A minibinder for the basic face of a DUF2218 protein

A surface crowded with lysine, arginine and histidine poses a double problem: its polar tips must be paired or left in water, while its carbon stems and rings offer area for burial. One such surface, largely helical, belongs to a DUF2218 domain-containing protein from Pseudomonas daroniae, the target here. All complexes were modelled, and all binding outcomes are predictions drawn from them, not measurements.

Target: MTRLHGTVATTSASLYMTKLCKHFRHKITVEFDAREARAEFPYGLCLMYADEQALSFECQAQDDEAVAKMRAVVDDHLVRFASKEALQIDWRAGPQENA

Starting binder: MSKEKKAAKKILKKVLKELLKGNISALEAHEISKEAMEELSEAELLALIEEVEKAGNEELREIMKEAYEEAKENGESPSDAVNDFFMYVEALSQ

Computed backbone of the complex, before any changes:
Amino acid sequence: MTRLHGTVATTSASLYMTKLCKHFRHKITVEFDAREARAEFPYGLCLMYADEQALSFECQAQDDEAVAKMRAVVDDHLVRFASKEALQIDWRAGPQENA
Amino acid sequence: MSKEKKAAKKILKKVLKELLKGNISALEAHEISKEAMEELSEAELLALIEEVEKAGNEELREIMKEAYEEAKENGESPSDAVNDFFMYVEALSQ
Repeated sequence: MTRLHGTVATTSASLYMTKLCKHFRHKITVEFDAREARAEFPYGLCLMYADEQALSFECQAQDDEAVAKMRAVVDDHLVRFASKEALQIDWRAGPQENA
Repeated sequence: MSKEKKAAKKILKKVLKELLKGNISALEAHEISKEAMEELSEAELLALIEEVEKAGNEELREIMKEAYEEAKENGESPSDAVNDFFMYVEALSQ
């Protein structure tokens, strides 16, 4: 199981999350409200969280290729919905520390 | 309907057909149509969607209406609504 965590600073987090969900719900199972979402891709799961300062993503899939595909889809669609802000998601492997 | 609005309707109808077939992306659809659609008011764009909807898909009208309501609620431009509309329609082709 491969996990990625993404975050992007924006005061329009709920708006962009809603736009992403409205797009994806035509192809996959998506459940969402103003503050959180669950998108069930055929190859993984993407959880989204919106607050007043940021939009966050928790993606998980069977392998690196599946997670990379999900990340690419999310990156591409967010950029298109938020073109005026020049947003770029900061993706990191799951939040783990050795200490 | 003015010549500009008739031309915009023809462009939108063609672009939507190609988008639904999967022959172009939402980005390409927006780029092809943006100049024509930027000259139209919200009321004119909604009326144009109603004309295109007669061509076959009531769902397209609802999607466009939803995109405009979303833009109004969030202080976004008509261009943002049109971009969102194409993004939502792209999902139907896949």

The 94-residue starting binder, the first incumbent, engaged the target through helices 4 and 5 and adjoining loops. Its acidic side chains paired with target K19, K22, R25, R80 and K84, while its M87 and Y88 lay against target F81.

The first mutant, E76K/D80E/L92A/Q94A, was predicted to bind far less tightly than the incumbent. It could not be placed reliably on the target. Binder E76, in the loop before helix 5, had formed a salt bridge with target K19, and D80 another with target K84; L92 and Q94 had touched target H26 and K27. Charge reversal beside K19 was a plausible cause, though not an isolated one.

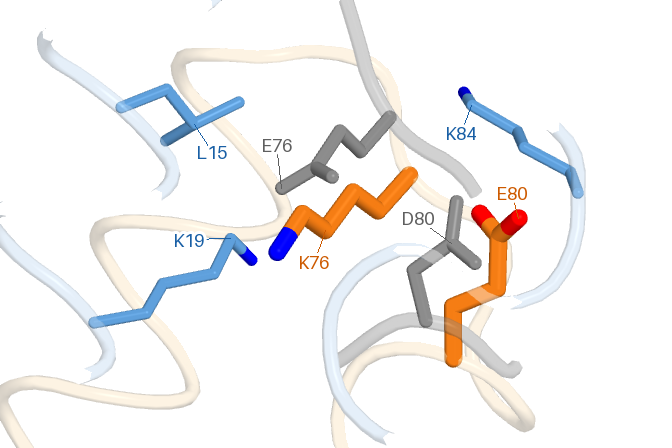
E76K and D80E overlaid on the earlier pose near target L15, K19 and K84, with old side chains gray, new ones orange and target residues blue. The close-ups each come from a single predicted structure, whose polar contacts are dashed; a bond that most other predictions lack is treated as absent in the text.

D80M/D84E/A91R/L92V was probably much looser, the model finding no dependable pose. All four substitutions lay in helix 5. Methionine removed the charge facing target K84, glutamate lengthened the acid paired with target K19, and valine shortened the side chain on target H26. Arginine crowded a position bordered by target H23, H26 and K27.

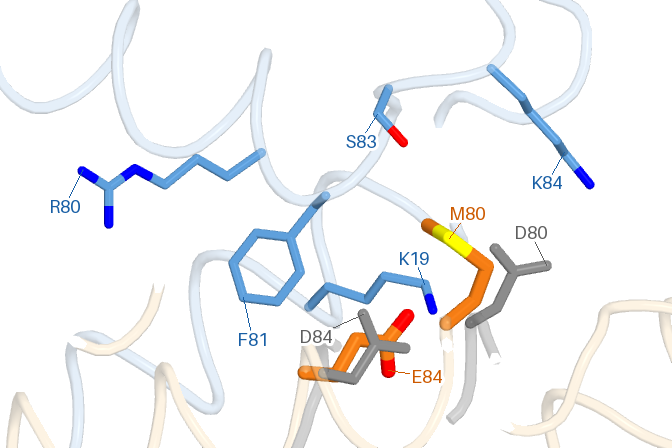
D84E and D80M overlaid on the earlier pose near target K19, F81 and K84.

Tighter binding was computed for L27Y/H30R/M37R/R61L, which became the incumbent. In binder helix 2, L27 had only grazed target R80 and H30 had made no lasting contact. Now Y27 and R30 both rested on R80, and R30 hydrogen-bonded to its backbone. Positions 37 and 61 stayed off the interface. Binder S77 gained a hydrogen bond to target K84, while binder E70 lost its contact with target L15 and its salt bridge to K19. Enclosing R80 seemed the likeliest benefit.

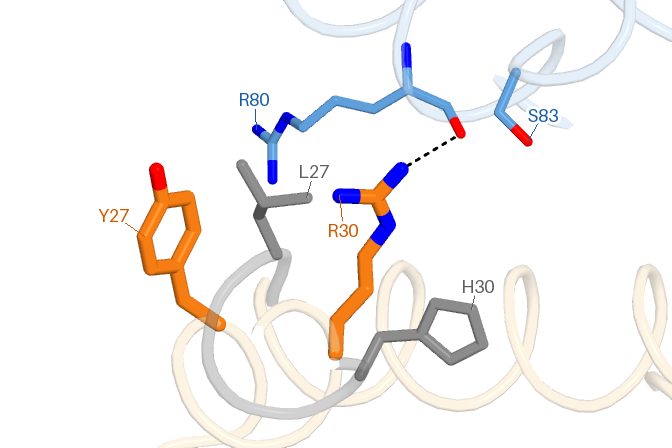
H30R and L27Y beside target R80 and S83.

The E76D/E90Y mutant was expected to bind much less tightly than this incumbent. Its placement was uncertain. Aspartate kept the charge at binder position 76 but shortened the reach toward target L15 and K19, and tyrosine removed the helix 5 carboxylate paired with target R80.

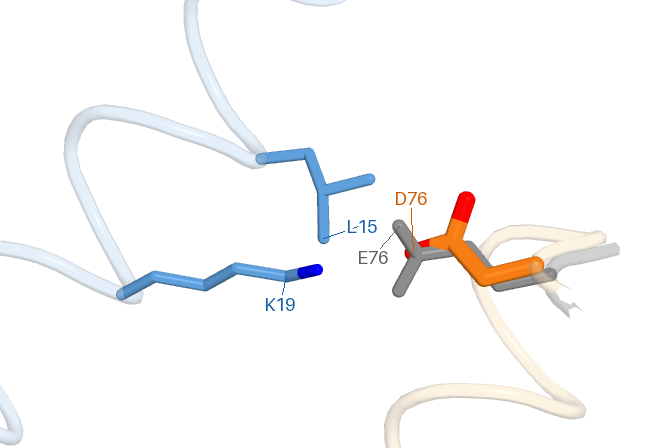
E76D overlaid on the earlier pose near target L15 and K19.

R30K/E70I was probably far looser in the model. Binder K30 lost the backbone hydrogen bond and set its charge near target R80, from which binder Y27 and N83 also disengaged. In helix 4, I70 touched target K22 but gave up the glutamate's salt bridge to it and its contact with target K19. Either repulsion or the lost pairing could have contributed.

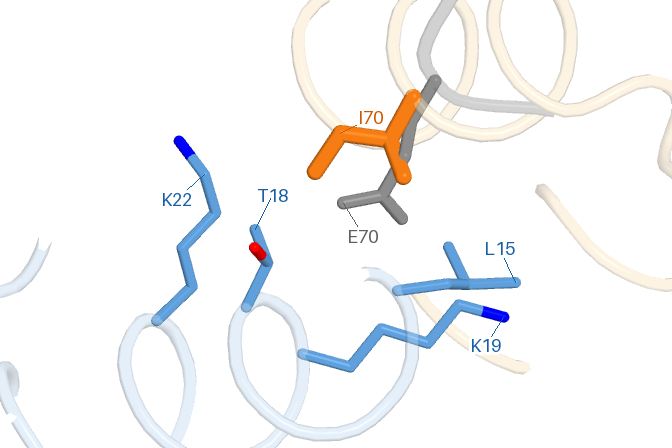
E70I among target L15, T18, K19 and K22.

Much weaker binding was computed for R30L/E76R. Binder L30 no longer held target R80, and binder E90 lost its salt bridge there. Binder R76 stayed against target L15 and hydrogen-bonded to S12, leaving target K19 to pair with binder E70 instead. The new bonds apparently did not repay those lost.

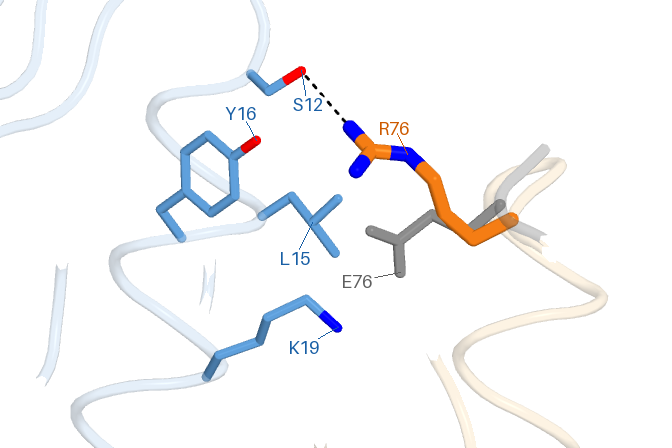
E76R near target S12, L15, Y16 and K19.

The E76S/D80L mutant was predicted to hold the target far less tightly. No trustworthy pose emerged. The substitutions removed the acidic partners of target K19 and K84, suggesting that the interface could not spare both.

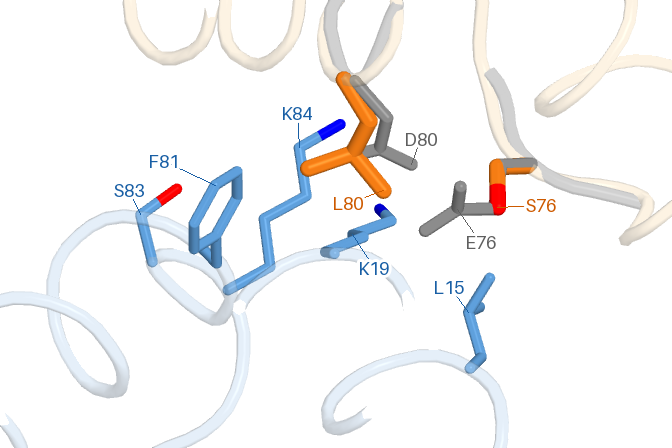
E76S and D80L overlaid on the earlier pose near target L15, K19 and K84.

E66N/S79E was probably indistinguishable from the incumbent in modelled binding, and was not retained. Binder E66, in helix 4, had formed salt bridges with target K22 and R25, whereas asparagine made no stable contact. Binder position 79 only brushed target K84 either way. The lost pairs may have been worth little, as is common when water competes for charges, though E79 could have compensated.

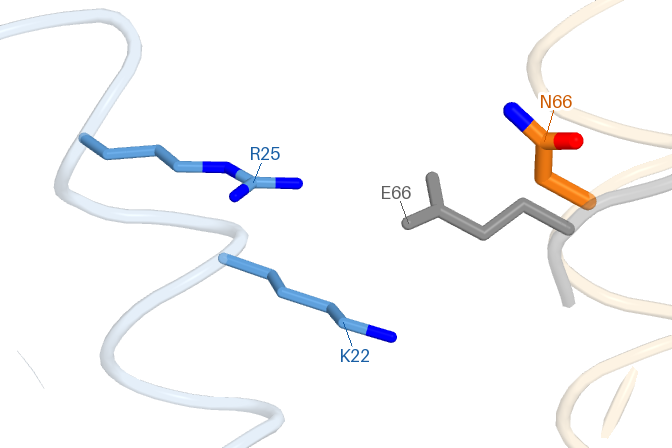
E66N beside target K22 and R25.

The calculation gave far weaker binding for Y27L/E76D/M87E/A91P. The complex was poorly defined. Besides removing the ring on target R80 and shortening the acid at target K19, these substitutions put a carboxylate where binder M87 had nestled against target H77, R80 and F81. Proline, lacking an amide hydrogen, may also have disrupted helix 5.

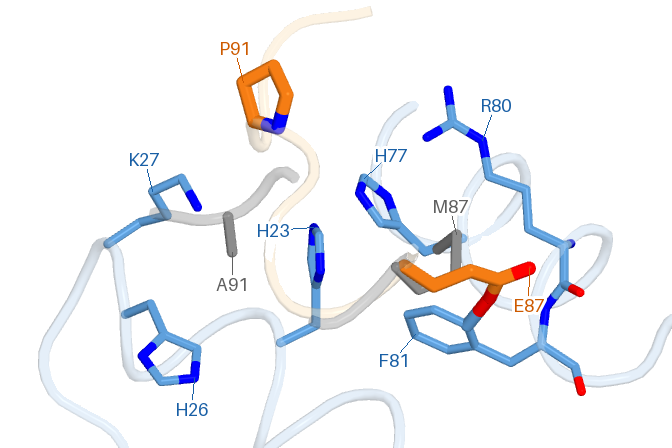
M87E and A91P near target H23, H26, K27, H77, R80 and F81.

The R30E/S77N/D84F/A91T mutant was expected to bind much less tightly. It too lacked a reliable pose. Phenylalanine might have suited target F81, but it abolished binder D84's salt bridge to target K19. The other substitutions replaced hydrogen-bond partners of target R80 and K84 and put a branched side chain against target H23 and H26, so no single cause could be assigned.

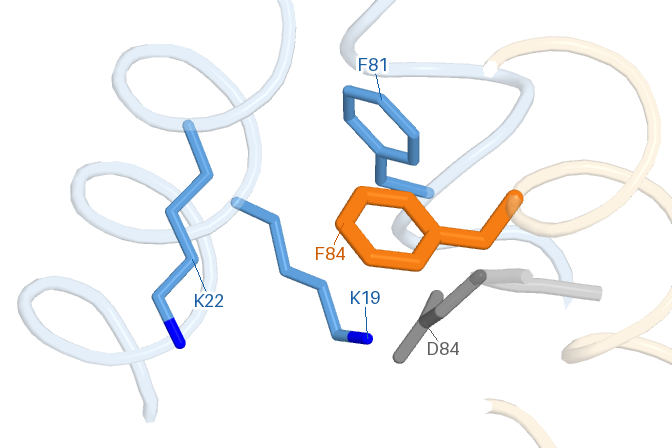
D84F near target K19, K22 and F81.

E76D/Y88L was probably far looser, with no settled position in the model. Binder Y88 had spanned target K19, K22, H23 and F81, a breadth that leucine could hardly match. The shortened acid at binder position 76 offered a second explanation.

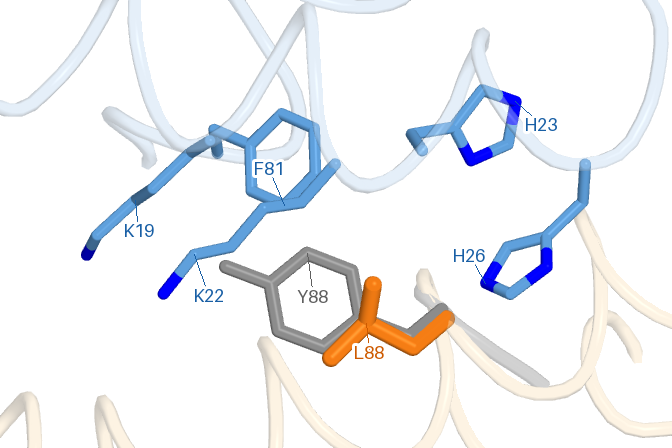
Y88L overlaid on the earlier pose near target K19, K22, H23 and F81.

Sharply weaker binding was computed for D80N/L92I. Although both substitutions preserved size, the binder's placement became doubtful. Asparagine removed the charge paired with target K84, and isoleucine moved a branch toward the backbone opposite target H26. Charge or shape could have mattered.

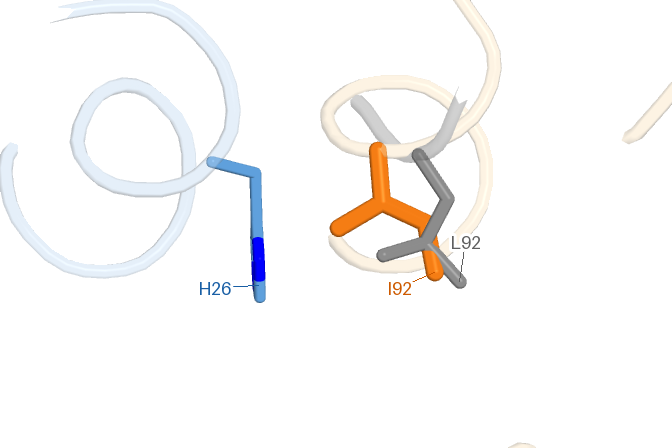
L92I overlaid on the earlier pose beside target H26.

The S79K/A91R mutant was predicted to bind far less tightly. Binder K79 made no lasting contact, and R91 left target H23 and H26 to lie against K27, charge beside like charge. The interface shifted: new contacts formed at target F24 and H26, while binder E70, E76 and S77 lost contacts with target K19, L15 and K84, respectively. A bulky cation seemed ill suited to the alanine's place.

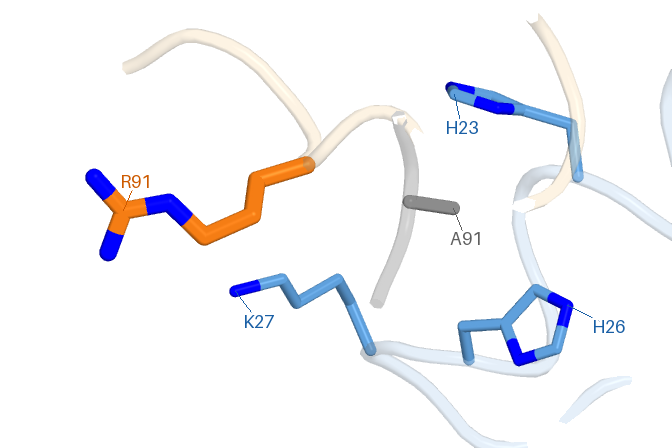
A91R near target H23, H26 and K27.

R30W/E39F was probably tighter according to the model, and became the incumbent. Binder W30 gave up the backbone hydrogen bond but still lay on target R80, while position 39 remained out of contact. An indole can cover an arginine without repelling it and may offer a cation–π interaction, making W30 the likelier contributor.

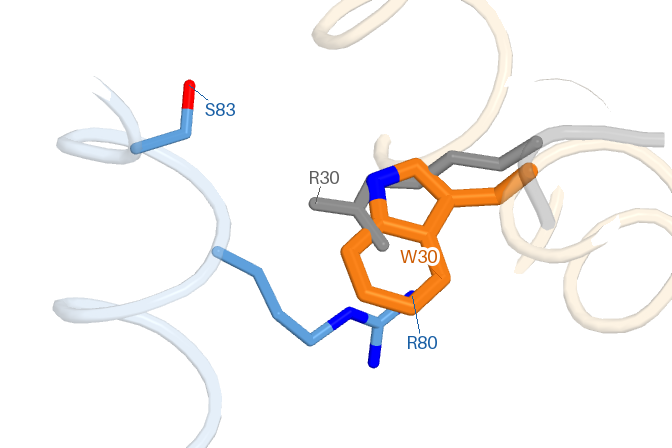
R30W beside target R80 and S83.

Tighter binding was computed for L12I/E70L, and both substitutions were carried forward. Position 12, in binder helix 1, never engaged the target. Binder L70 surrendered the salt bridge to target K22 but fitted against target L15, T18, K19 and K22. Burial of this carbon-rich patch plausibly outweighed the ion pair. Isoleucine, tried earlier alongside R30K, had reached only K22, so shape may have mattered too.

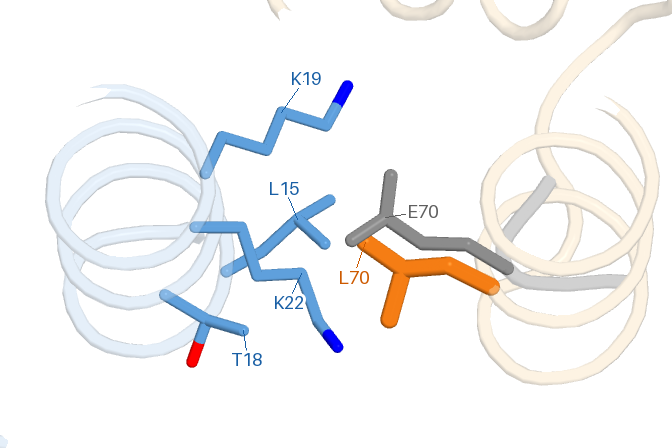
E70L among target L15, T18, K19 and K22.

The W30R/M87Y mutant was expected to bind much less tightly than the incumbent. Binder Y87 kept the methionine's neighbors and hydrogen-bonded to target H77, but lost the backbone hydrogen bond to target H23. The restored R30 now brought like charge close to target R80, without its former hydrogen bond. Binder Y27 and N83 lost hold of R80, and L70 of target K22, suggesting that the larger ring, the repulsion or both had unseated the binder.

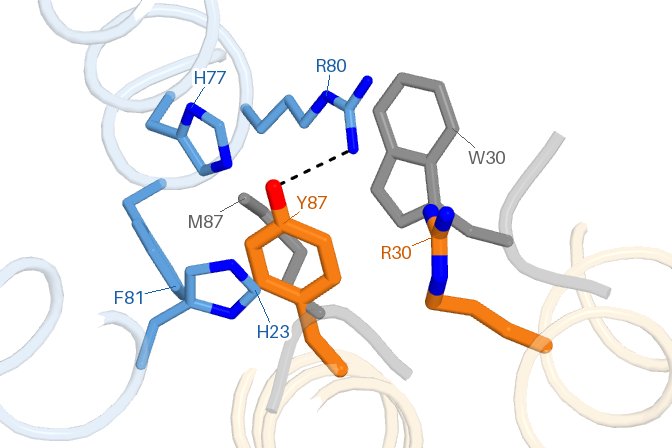
M87Y and W30R near target H23, H77, R80 and F81.

The best design therefore carried L12I, L27Y, H30W, M37R, E39F, R61L and E70L. It was predicted to bind far better than the starting binder, through a confidently modelled interface.

Final binder: MSKEKKAAKKIIKKVLKELLKGNISAYEAWEISKEAREFLSEAELLALIEEVEKAGNEELLEIMKEAYELAKENGESPSDAVNDFFMYVEALSQ

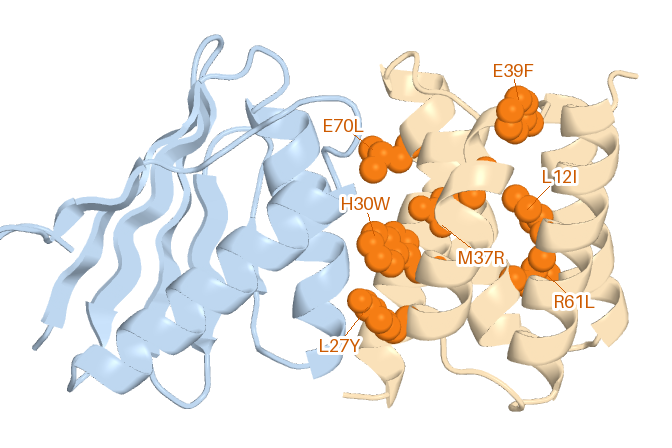
The final complex, with the target pale blue, the binder pale orange and side chains that differ from the start as orange spheres.

Since substitutions always came in groups, the preference at each position remained an inference. The predictions favored acids at binder E76 and D84 for target K19, at D80 for target K84 and at E90 for target R80; the acid at binder position 66 appeared dispensable. They favored aromatic rings at binder positions 27 and 30 over target R80, and leucine at 70 against target L15, T18 and the lysine stems. In binder helix 5, they favored keeping flexible M87 and broad Y88 on target F81, with small A91 and L92 by the target histidines. They disfavored shortening or neutralizing the acid at binder position 76, removing the one at 80, enlarging position 91, and setting positive charge against target K19, K27 or R80 without a compensating bond.